# Fitting a nanobody to a mixed apolar and acidic surface

A site that places hydrophobic side chains beside carboxylates and exposed backbone poses a chemical problem: a binder must cover the apolar surface without leaving buried polar groups unpaired. The target here, a Roadblock/LAMTOR2 domain-containing protein from Flavobacteriales, presented such a site. All structures and binding outcomes below were computed predictions, not measurements.

Target sequence: MVDLNILVAETGADSGLIFSIDGILIESYNLEYDGNVAAMIGMILKMSLELSEDLNKGDLKQLMIKNCDGIVVANKDHNDNCIALLSKDLSKMGLLLRKMDTIFNN

Starting nanobody: QVQLQESGGGLVQAGGSLRLSCAASGITISGNLLAWYRQTPGKQRERIAIINPESYTLYVDSVKGRFTISRDDAKNTMYLQMNSLIPEDTAVYYCNLRYKEGAPTEDFWGRGTQVTVSS

Backbone model:
């Protein structure tokens, strides 16, 4: 199980959280309203999972939200355990996507 | 002075059970994230179980269904019930309290307790 402090340090993310897809917060790093954020990302992941299944694209692995001034990357595993990383620095998008993909594929 | 003290480790035969305890002093566990880590010689310390302030838990696959983390905030103590032990569970087990005030968060560690599972 990944250590959230180490993950944030290695990626240079501003914030992170570990949560269940049902929106239950387990751990957060440097994040205000962390319970609400877990609930909102959980709902987005559930809707994304339903869409992926309806389109026959298989199980959901990764979601990215790219905004004008920030990015959210969220991944889930087979047990619906989720990690999300948040950054105000869009230049870190590639690192965040790759590191999260590596953690959840190994 | 913040102190975490593990107890309950020892030698056990494969298929057996142990219950680890971690008593905290100098800090309340209430409101804080608690975890058990384990380490074998030559390997990095691995976080195997987490319990948050609301008692939601998360486990690595290798212990899920066999180990149960719990907390008793009134006694300032957390536990790890370890069932169906196998030789691969042999390690030093550490309790951890992650204090969430600010960034970066602050970690407090116990000294560790040896668990040895014989075949």

Numbering is sequential along each chain and follows no antibody scheme. At the start, the binder's CDR2 lay against target Met1, Ile24 and Ile26, while basic residues from its framework and CDR3 paired with target Asp3, Glu27 and Asp34. Each step edited the best design so far.

## Tyr56→Phe

Tyr56→Phe, in CDR2, left predicted binding about the same. Either ring rested against target Ile24, suggesting that the hydroxyl added little. Binder Lys100 gained a hydrogen bond to the target's Ser28 backbone, but the edit was not kept.

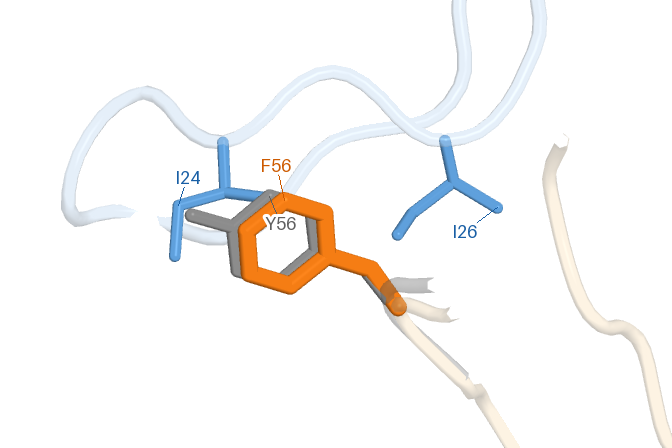
Tyr56→Phe beside target Ile24 and Ile26, with the old side chain gray, the new one orange and target residues blue. Throughout, dashed lines are the polar contacts of just the one model drawn; a bond that most other predictions lack is treated as absent in the text.

## Leu33→Asn/Ile50→Val/Pro104→Val

Leu33→Asn/Ile50→Val/Pro104→Val came out behind in the prediction and was discarded. In CDR1, Asn33 traded packing against target Glu27 for a hydrogen bond to the Ile26 backbone. In CDR2, the shorter Val50 lost target Met1 and only grazed Ile26. In CDR3, Val104 lost a faint contact with target Tyr29, and binder Asp61 also stopped bonding to target Asn79. Reduced packing may explain the result, though no edit was isolated.

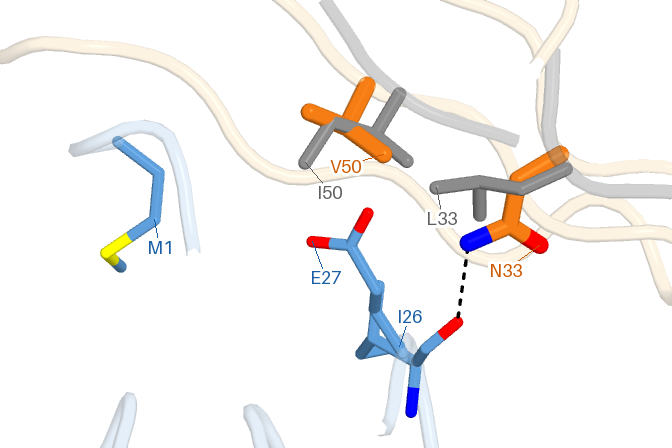
Leu33→Asn/Ile50→Val with target Met1, Ile26 and Glu27.

## Leu58→Val

Leu58→Val, in CDR2, made no clear difference in the prediction. Valine still reached target Met1 and Ile26 but not Asn81, while binder Ile50 and Val60 lost their packing against target Ile26 and Met1, respectively. A smaller hydrophobe seemed tolerable, and the starting design remained the best so far.

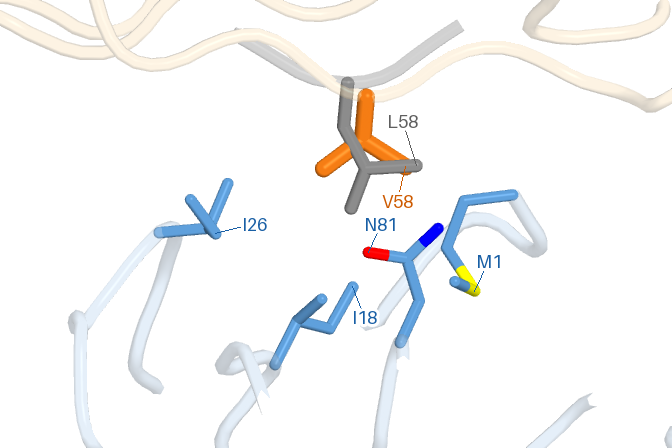
Leu58→Val with target Met1, Ile18, Ile26 and Asn81.

## Gly31→Asn/Ala103→Gly

With Gly31→Asn/Ala103→Gly, predicted binding was essentially unchanged, and neither edit was kept. CDR1 position 31 had no lasting contact before or after. Removing the methyl group at CDR3 position 103 ended a contact with target Asn30, apparently a dispensable one.

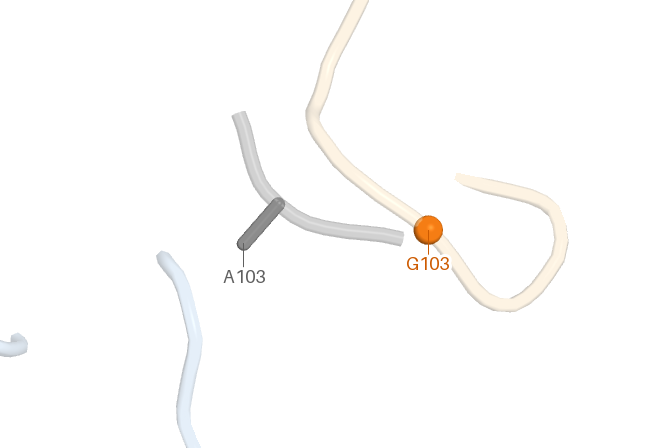
Ala103→Gly, with the old binder laid onto the new pose and no target residue near enough to draw.

## Leu58→Met/Tyr59→Phe

Leu58→Met/Tyr59→Phe was predicted to improve binding and gave the new best design so far. Met58 kept leucine's contacts with target Met1, Ile26 and Asn81 and added Ile18 and Phe19. Its CDR2 neighbour at position 59 stayed peripheral, now brushing target Asn81 as well as Met1. Flexible methionine may have fitted the apolar patch better, but the effects of the edits could not be separated.

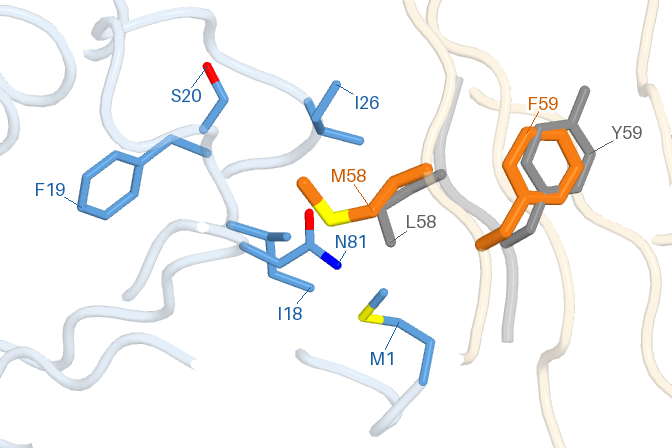
Leu58→Met/Tyr59→Phe with target Met1, Ile18, Phe19, Ser20, Ile26 and Asn81.

## Asn52→Ala

Predicted binding was far weaker with Asn52→Ala, which was rejected. This CDR2 asparagine had hydrogen-bonded to the backbone of target Leu25 and lain against Ile26. The variant could not be placed reliably, plausibly because alanine lacks an amide side chain to engage that strand.

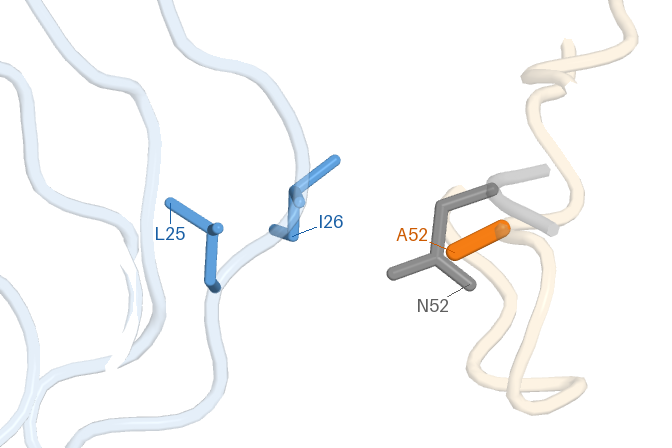
Asn52→Ala with target Leu25 and Ile26.

## Tyr56→Arg/Met58→Thr/Asp107→Ser

Tyr56→Arg/Met58→Thr/Asp107→Ser fell far behind in the prediction and was dropped. Binder Tyr56 had covered target Ile24, and binder Met58 the patch around target Ile26, whereas Asp107 in CDR3 had only skimmed target Asn5. No dependable complex emerged. Charged or small polar side chains probably suited the apolar surface poorly, although no single edit could be blamed.

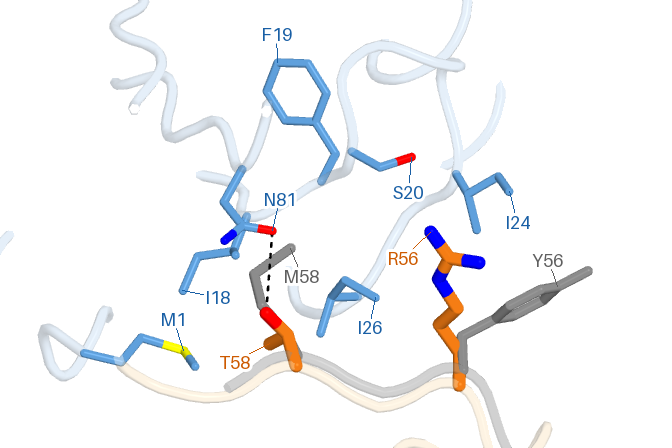
Tyr56→Arg/Met58→Thr with target residues including Met1, Ile18, Ile24 and Ile26.

## Phe59→Ile

Phe59→Ile came out level in the prediction, so phenylalanine stayed. The ring had lightly touched target Met1 and Asn81, and isoleucine grazed only Met1, consistent with a minor role at the rim of the interface.

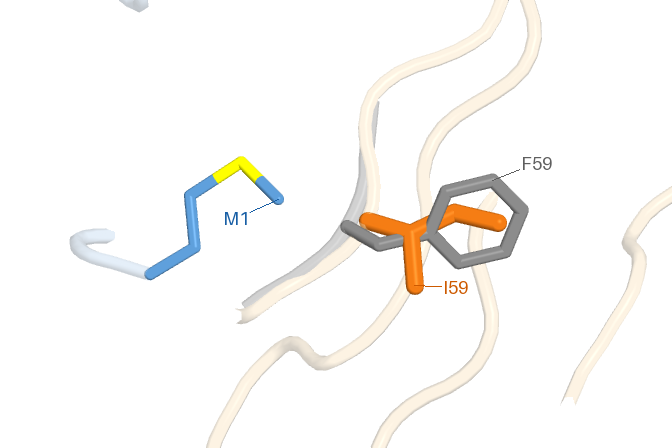
Phe59→Ile with target Met1.

## Arg98→His

Arg98→His made the nanobody much less likely to bind, by the model, and was not kept. This CDR3 arginine had formed salt bridges with target Asp3 and Glu27 and leaned on Asn5. The variant's placement was uncertain. Histidine, shorter and mostly neutral, presumably could not span those carboxylates.

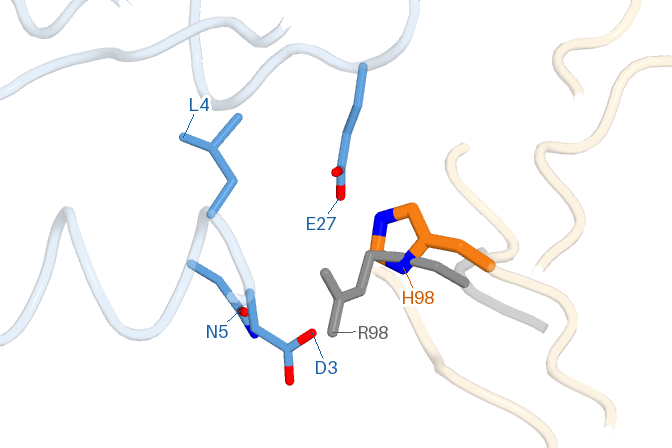
Arg98→His with target Asp3, Leu4, Asn5 and Glu27.

## Asn52→Gly

Asn52→Gly was predicted to impair binding severely, so asparagine remained. Glycine had no side chain to bond to target Leu25 or cover Ile26, and the model found no convincing arrangement. As with alanine, loss of the amide was a likely cause.

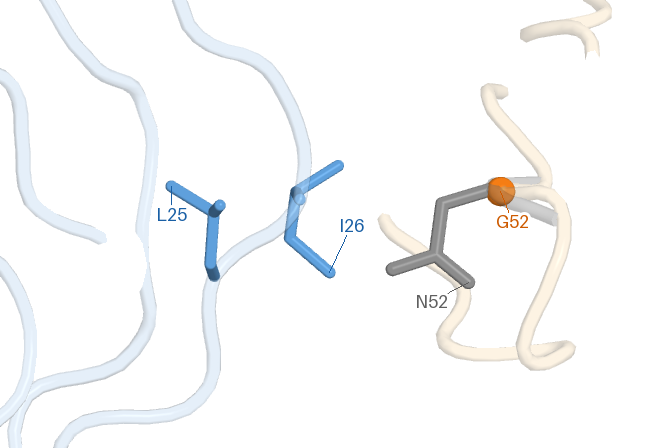
Asn52→Gly laid onto the earlier design's pose, with target Leu25 and Ile26.

## Leu33→Tyr

Leu33→Tyr came out ahead in the prediction and was carried forward. Tyrosine preserved the packing against target Glu27 and added hydrogen bonds to Ser28, including its backbone. Elsewhere, binder Ile50 reached target Glu27, binder Asn52 exchanged packing against target Ile26 for a bond to its backbone, and the backbone of binder Thr105 bonded to target Asn5. A ring bearing a hydroxyl may have helped by combining packing with polar reach.

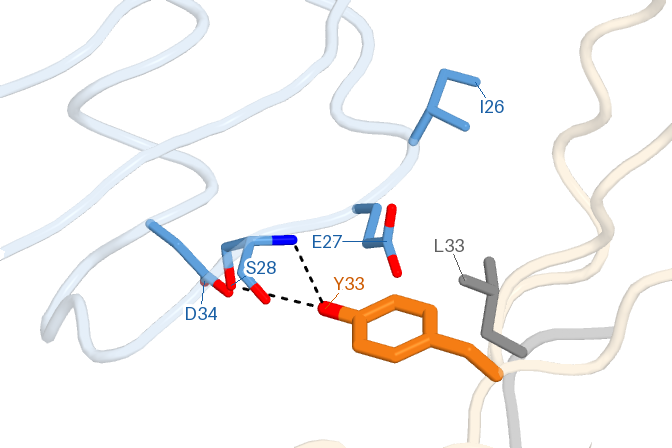
Leu33→Tyr with target Ile26, Glu27, Ser28 and Asp34.

## Tyr33→Val

Tyr33→Val weakened predicted binding, and the tyrosine design remained the best so far. Valine still met target Glu27 but could not bond to Ser28. The new bonds from binder Asn52 and Thr105 also vanished, as did packing between binder Arg47 and target Met1, although Asn52 settled back against target Ile26. The lost hydrogen bonds plausibly mattered in this background.

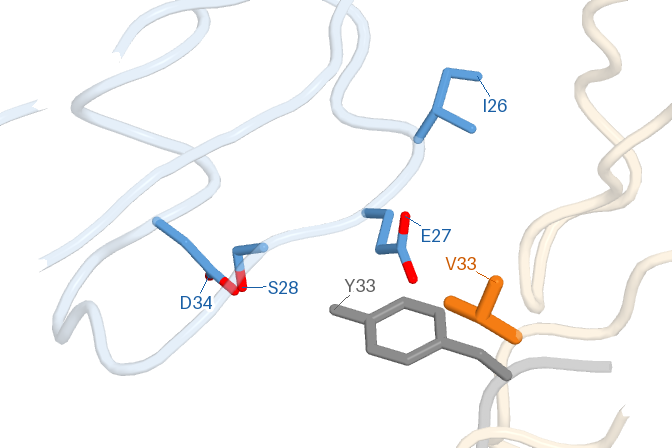
Tyr33→Val with target Ile26, Glu27, Ser28 and Asp34.

## Tyr33→Val/Met58→Leu/Thr105→Gly

Predicted binding was stronger with Tyr33→Val/Met58→Leu/Thr105→Gly, which became the best design so far. Val33 again gave up target Ser28, and binder Leu58 held target Met1 and Ile26 but not Ile18 or Asn81. In CDR3, Gly105 kept only the backbone bond to target Asn5. Binder Pro104 gained packing against target Asn30, and binder Asn52 returned from bonding with target Ile26 to lying against it. Binder Arg47 lost its packing against target Met1, and binder Asp61 its bond to target Asn79.

These changes, mostly losses, did not explain the gain. Glycine may have let CDR3 settle differently, but it was never tested alone.

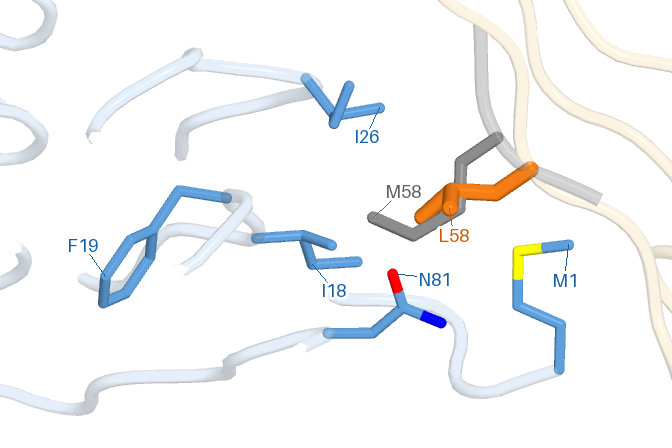
Met58→Leu with target Met1, Ile18, Phe19, Ile26 and Asn81.

## Ile50→Gly

Ile50→Gly came out far behind in the prediction and was rejected. Isoleucine had sat against target Met1 and Ile26, and without it no trustworthy complex was modelled. Removing the side chain probably left a gap in the hydrophobic contact.

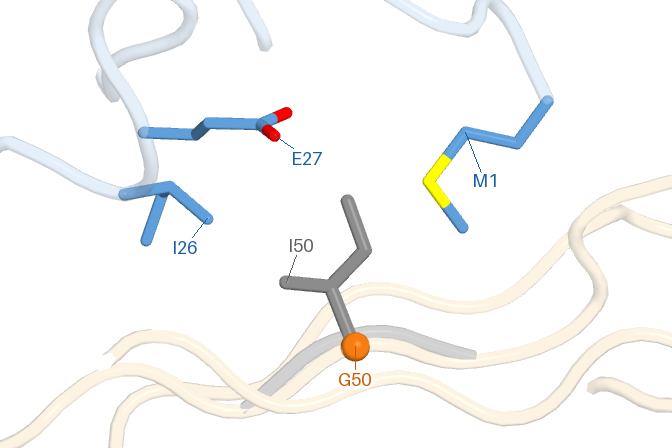
Ile50→Gly laid onto the earlier design's pose, with target Met1, Ile26 and Glu27.

## Asn52→Tyr/Phe59→Met/Gly105→Asn

By the model, Asn52→Tyr/Phe59→Met/Gly105→Asn was much less likely to bind, and it was set aside. The original residues had, respectively, bonded to target Leu25, grazed Met1 and bonded to Asn5. The new contacts could not be assigned. Earlier steps made the loss of binder Asn52 the leading suspect, though the other edits may have contributed.

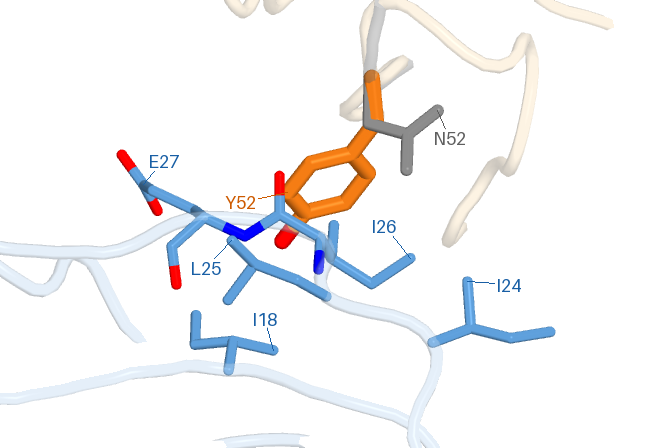
Asn52→Tyr laid onto the earlier design's pose, with target Ile18 and Ile24 through Glu27.

## Tyr56→Pro/Leu58→Asn

Tyr56→Pro/Leu58→Asn greatly weakened predicted binding and was discarded. The replaced side chains had covered target Ile24, Met1 and Ile26, and the variant had no well-defined position. Proline may have distorted CDR2, or asparagine may have been too polar for this patch.

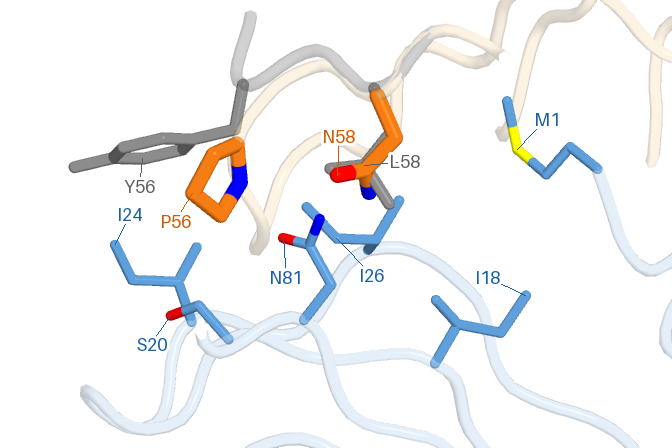
Tyr56→Pro/Leu58→Asn laid onto the earlier design's pose, with target residues including Met1, Ile24 and Ile26.

## Asn52→Lys

Asn52→Lys was predicted to impair binding sharply and was not kept. No reliable contacts replaced those with target Leu25 and Ile26. Lysine can donate hydrogen bonds, but it is long and charged. Since smaller and larger replacements alike fared badly, the site appeared to need both the size and the bonding geometry of asparagine.

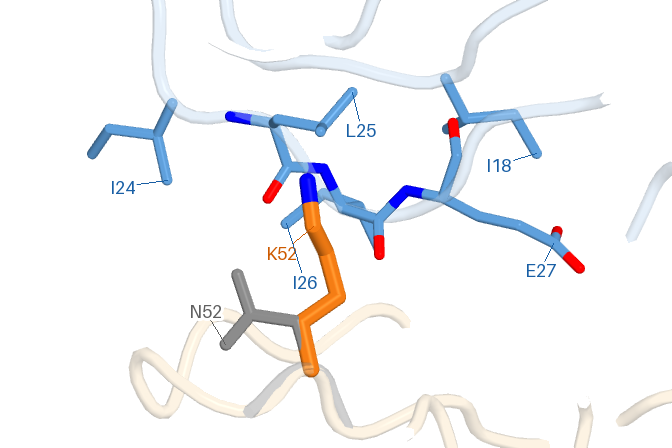
Asn52→Lys laid onto the earlier design's pose, with target Ile18 and Ile24 through Glu27.

## Leu33→Val/Tyr59→Phe/Thr105→Gly: the net edits

The best design overall arose from the Tyr33→Val/Met58→Leu/Thr105→Gly step. It differed from the start by Leu33→Val/Tyr59→Phe/Thr105→Gly, its predicted binding was far stronger, and its interface was modelled with confidence.

Final sequence: QVQLQESGGGLVQAGGSLRLSCAASGITISGNVLAWYRQTPGKQRERIAIINPESYTLFVDSVKGRFTISRDDAKNTMYLQMNSLIPEDTAVYYCNLRYKEGAPGEDFWGRGTQVTVSS

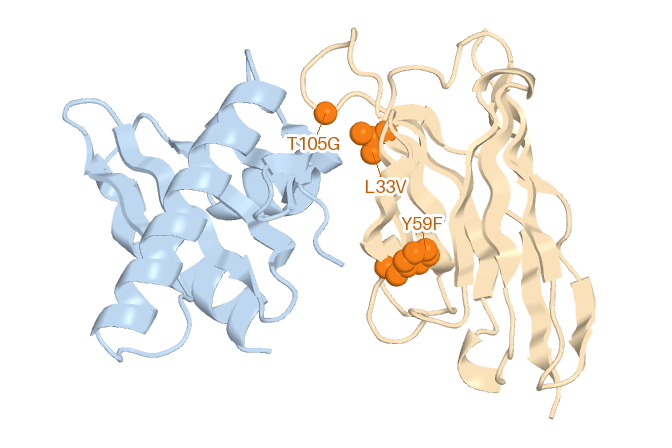
The whole final complex, with the target pale blue, the binder pale orange and side chains that differ from the start as orange spheres.

The predictions favored a binder with Asn52 bonded to the target's Leu25 backbone and Arg98 bridging target Asp3 and Glu27. They also favored hydrophobic cover for target Met1, Ile24 and Ile26, supplied by binder Ile50, an aromatic ring at 56, and leucine, methionine or valine at 58. Binder Tyr37, Arg47 and Lys100 engaged the target's carboxylates too, but were never edited.

Binder position 59 was permissive, and the merit of tyrosine or valine at 33 depended on the accompanying edits, with valine coming out ahead alongside Leu58 and Gly105. The changes to avoid, by the model, were replacing Asn52, exchanging Arg98 for histidine, stripping the side chain from Ile50, and combining a nonaromatic residue at 56 with a polar one at 58.